User: The target is Prp, a ribosomal processing cysteine protease from Lachnospiraceae, possibly just one domain of it.

Target: MIRVTVLKDQNLYREFSCIGHAGFDEYGQDIVCAAVSMLVINTINSISSFTKDAISVSSNEEEGRIVCQLPESYSDGCKLLIDSMLLGIREVSEQYGPEFITLTIKEV

Starting nanobody: QVQLQESGGGLVQPGGSLRLSCAASGSNFDRLDFGWYRQPPGKQREWVATIDSGGNTYYADSVKGRFAISRDNAKNTVYLQMNDLKPEDTAVYYCNADDIHSSSWGQGTQVTVSS

What is the site like?

Expert: It is a face of strands and neighbouring loops, where the target presents basic Arg3, Arg65 and Lys106, acidic Glu15, and nonpolar Met1, Phe24 and Pro98. Numbering is sequential along each chain, without an antibody scheme. Every structure and binding effect here is a computational prediction, not a measurement.

User: Rate the binder change p.Ser102Thr, in CDR3: helps, hurts, or neutral?

Expert: Predicted to be neutral. Both residues make a backbone hydrogen bond to target Arg65, which apparently tolerates the extra methyl. Binder His101 gains one too, but the parent sequence stays.

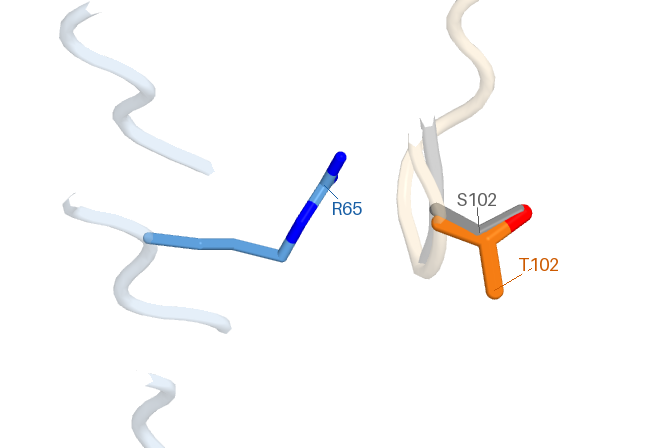
The p.Ser102Thr change beside target Arg65, with the old side chain gray, the new one orange and target residues blue. Dashes in these pictures mark polar contacts in a single prediction; the text counts only contacts that most of the models share.

User: Does p.Asp99Glu with p.Ser102Ala improve binding?

Expert: No, a predicted regression. Both CDR3 residues make backbone hydrogen bonds to target Arg65 in the parent sequence, while the mutant has no reliable pose. A longer acid or a missing hydroxyl might unsettle the loop.

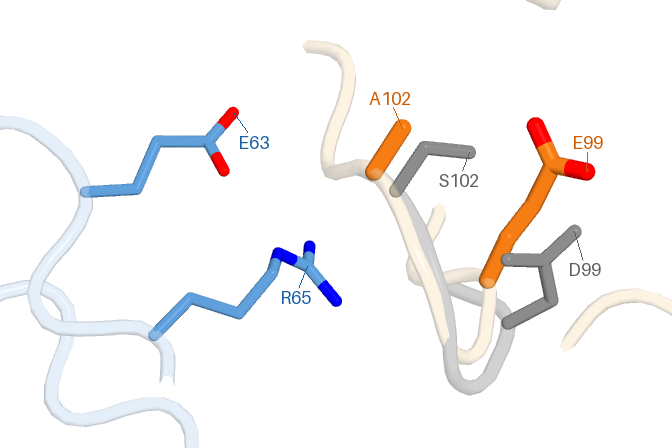
The p.Asp99Glu and p.Ser102Ala changes near target Glu63 and Arg65.

User: How would p.Leu32Tyr with p.Ser102Gly affect engagement?

Expert: It weakens predicted engagement, leaving the pose uncertain. Leu32 in CDR1 only grazes target Lys106. Tyrosine adds bulk there, and glycine may loosen the backbone that bonds to target Arg65. Either could be responsible.

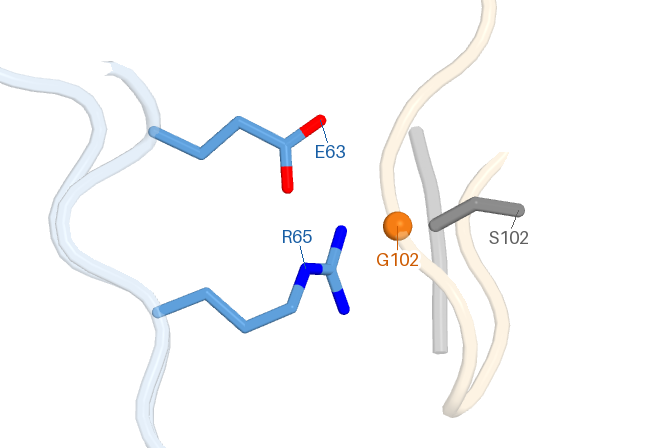
The p.Ser102Gly change, overlaid on the parent pose, near target Glu63 and Arg65.

User: Does p.Ile100Tyr with p.His101Leu cost anything?

Expert: Yes, much of the predicted binding, and no clear pose emerges. In the parent CDR3, Ile100 rests against target Leu7, Glu15, Phe16 and Ser17, while His101 hydrogen-bonds to target Glu15. Tyrosine may crowd the strands, and leucine's side chain cannot make that bond.

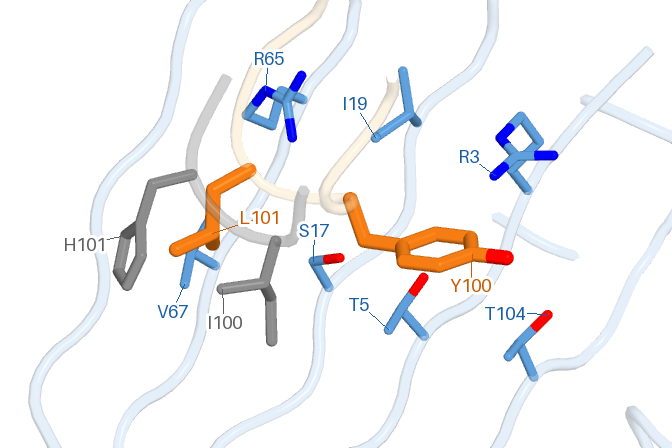
The p.Ile100Tyr and p.His101Leu changes, overlaid on the parent pose, near target Thr5, Ser17 and Arg65.

User: Does the mutant with p.Asp98Phe and p.Ser103Leu retain less affinity than the parent sequence?

Expert: Yes, far less is predicted. In CDR3, Asp98 forms a salt bridge with target Arg3, and Ser103 hydrogen-bonds to target Arg65. Hydrophobic side chains can replace neither interaction, which may explain why the mutant cannot be placed reliably.

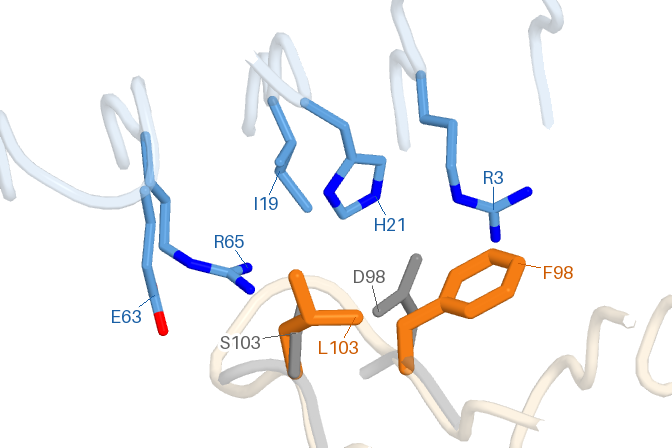
The p.Asp98Phe and p.Ser103Leu changes, overlaid on the parent pose, near target Arg3 and Arg65.

User: Tighter or looser after p.Tyr58Gln with p.Asp99Thr?

Expert: Much looser in the prediction, with no settled pose. CDR2 loses the ring lying against target Pro98, and CDR3 loses a charge at a residue whose backbone bonds to target Arg65. Their effects cannot be separated.

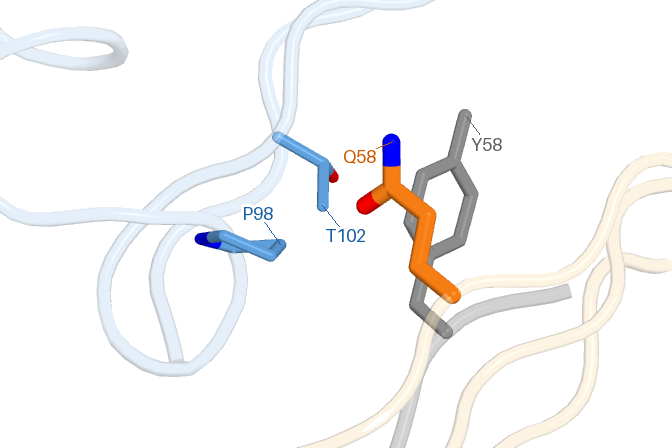
The p.Tyr58Gln change near target Pro98 and Thr102.

User: Does p.Asp98Glu with p.Ser103Arg help, hurt, or do neither?

Expert: It is predicted to hurt badly, and the pose is unresolved. Glutamate keeps the charge that pairs with target Arg3 but reaches farther. Arginine puts a bulky positive group where serine bonds to target Arg65, so geometry or repulsion could be the cause.

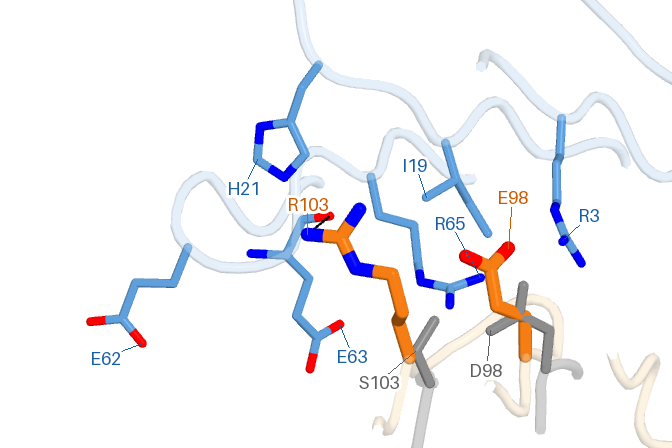
The p.Asp98Glu and p.Ser103Arg changes near target Arg3, Glu63 and Arg65.

User: Is p.Ser53Gly with p.Asp98Tyr an improvement?

Expert: No, a large predicted regression, without a dependable pose. Ser53 in CDR2 only brushes target Lys106, so losing the salt bridge to target Arg3 seems the likelier cause, though it is not isolated.

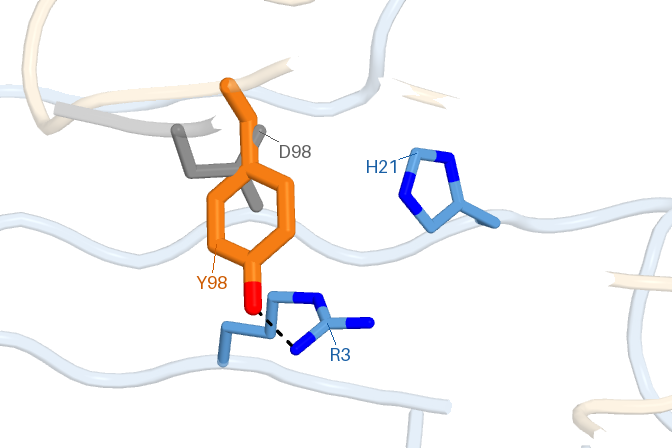
The p.Asp98Tyr change near target Arg3 and His21.

User: What happens to engagement with p.Ser53Arg and p.Asp98Ile?

Expert: Predicted engagement weakens sharply, and the placement is unclear. Isoleucine cannot pair with target Arg3, and arginine brings positive charge near target Lys106. Every replacement of binder Asp98 so far fares poorly, though always alongside another change.

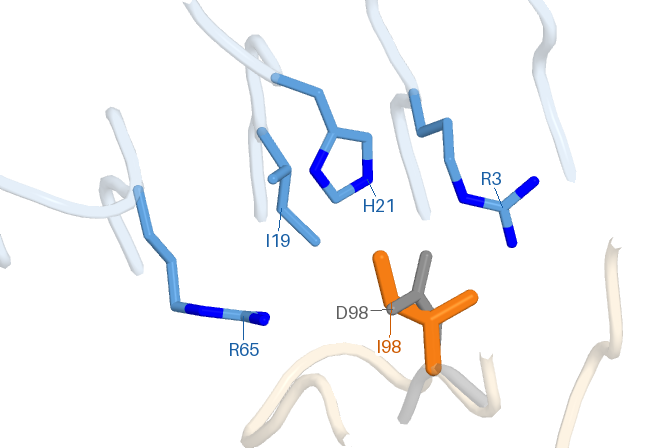
The p.Asp98Ile change, overlaid on the parent pose, near target Arg3, Ile19 and Arg65.

User: Is there a cost to p.Ser103Gly alone?

Expert: Yes, a heavy predicted loss, with no trustworthy pose. This isolates binder Ser103. Its hydrogen bond to target Arg65 probably matters, consistent with the leucine and arginine mutants, although glycine may also make the loop too flexible.

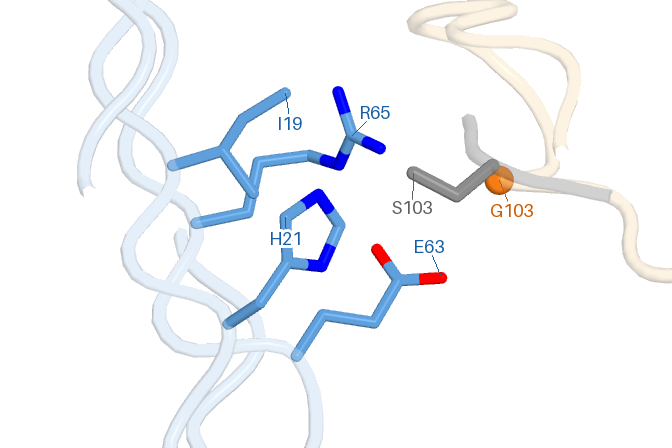
The p.Ser103Gly change, overlaid on the parent pose, near target Glu63 and Arg65.

User: Does p.Ile100Gln leave less affinity?

Expert: No, it is predicted to hold more, and this mutant becomes the parent sequence. Glutamine gives up isoleucine's packing and lies against target Thr5, keeping the backbone bond to target Arg65. A flexible polar side chain may suit this partly polar surface better.

Other contacts shift too. Binder Ser53 gains a hydrogen bond to target Lys106 and binder Tyr58 reaches target Thr102, although binder Glu46 approaches the like-charged target Glu26. Binder Arg31 and Asp99 lose their backbone bonds, and binder Tyr37 leaves target Met1.

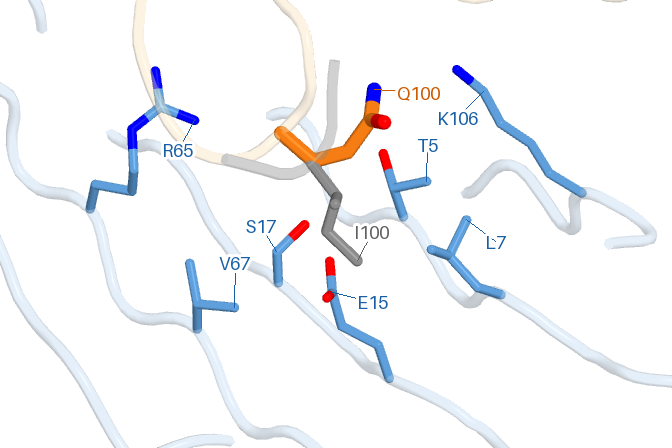
The p.Ile100Gln change among target Thr5, Leu7, Glu15, Ser17 and Arg65.

User: Tighter or looser with p.Gln100Pro?

Expert: Far looser, as modelled, with no convincing pose. Proline restricts the backbone and lacks an amide hydrogen, so it may disrupt the bond to target Arg65 as well as the fit against target Thr5.

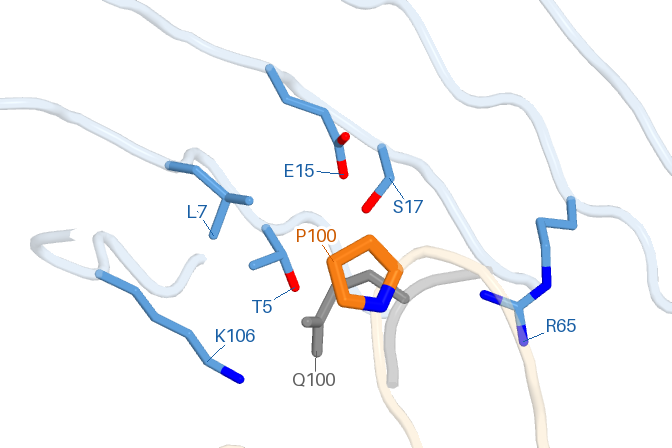
The p.Gln100Pro change near target Thr5 and Arg65.

User: How do you rate p.Gln100Asn with p.His101Ile?

Expert: The pair is predicted to hurt greatly and leaves the pose in doubt. Shorter asparagine may not reach target Thr5, while isoleucine removes the ring that touches and hydrogen-bonds to target Glu15. Neither can be blamed individually.

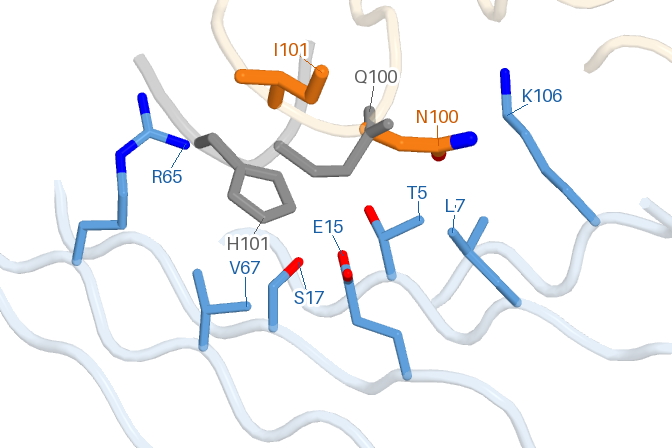
The p.Gln100Asn and p.His101Ile changes near target Thr5, Glu15 and Arg65.

User: Does p.Thr50Trp with p.Asp52Thr improve binding?

Expert: Yes, a predicted improvement, and both changes join the parent sequence. The old CDR2 residues scarcely reach target Met1 and Thr104, respectively. Now Trp50 packs against target Arg3, and Thr52 against target Thr104. A broad aromatic ring suits arginine, and threonine offers a methyl for packing, but the gain belongs to the pair.

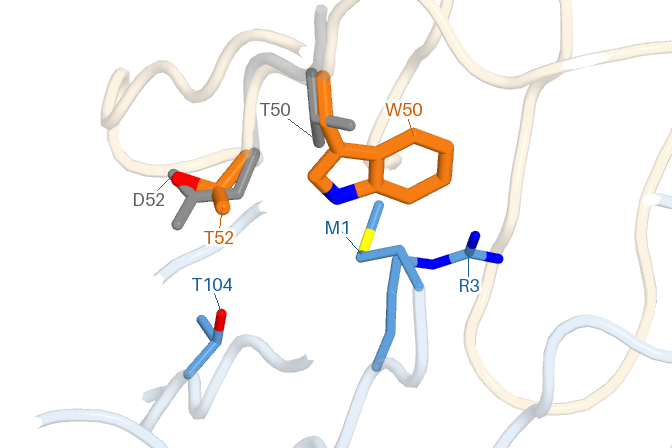
The p.Thr50Trp and p.Asp52Thr changes near target Met1, Arg3 and Thr104.

User: How does p.Ser53Val alter engagement?

Expert: It greatly weakens predicted engagement. Valine touches target Lys106 but cannot keep serine's hydrogen bond to it. Binder Gln100 also gains contact with that lysine, while binder Asp61 loses its backbone bond to target Glu99. Packing seems a poor substitute for a polar partner here.

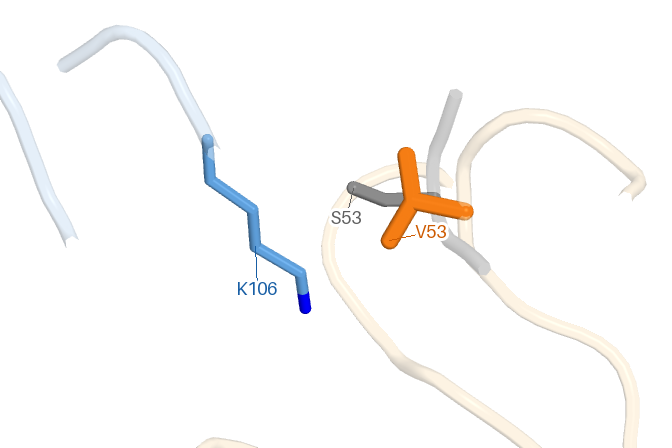
The p.Ser53Val change beside target Lys106.

User: Does p.Trp50Phe with p.Ser102Thr cost any binding?

Expert: Yes, a large loss is predicted, and the mutant cannot be positioned with confidence. Binder Ser102 now only skims target Glu63 and Arg65, and threonine there is neutral in the starting design. That points to the smaller ring covering target Arg3 less well, though the parent sequences differ.

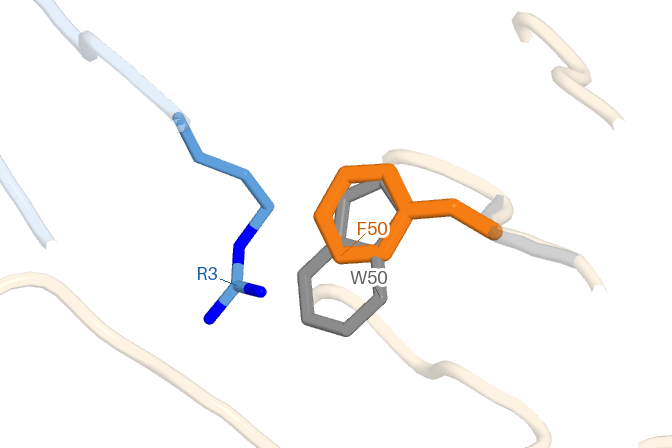
The p.Trp50Phe change, overlaid on the parent pose, beside target Arg3.

User: Which design is best overall?

Expert: The one carrying p.Thr50Trp, p.Asp52Thr and p.Ile100Gln. Its predicted binding is far better than the starting design's, with moderate confidence in the interface.

Final nanobody: QVQLQESGGGLVQPGGSLRLSCAASGSNFDRLDFGWYRQPPGKQREWVAWITSGGNTYYADSVKGRFAISRDNAKNTVYLQMNDLKPEDTAVYYCNADDQHSSSWGQGTQVTVSS

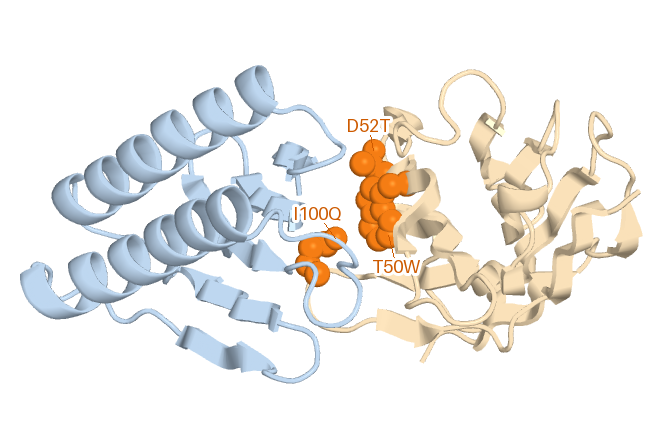
The final complex, with the target pale blue, the binder pale orange and the changed side chains as orange spheres.

User: What does this target want from a binder?

Expert: The predictions favor polar partners for its basic residues. In the final binder, Asp98 bridges target Arg3 and Arg65, Ser103 hydrogen-bonds to target Arg65, and Asp33 and Ser53 engage target Lys106. They also favor glutamine at binder position 100 against target Thr5, with His101 bonding to target Glu15.

For packing, they favor binder Trp50 and Thr52 together, against target Arg3 and Thr104. Binder Tyr58 covers target Pro98, while framework Trp47 meets target Met1 and Pro98, and framework Arg45 and Trp105 meet target Phe24.

The clearest things to avoid in the binder are valine at 53, proline at 100 and glycine at 103. Replacing Asp98 or His101, or shrinking Trp50, also looks unfavorable, although that evidence comes only from paired changes.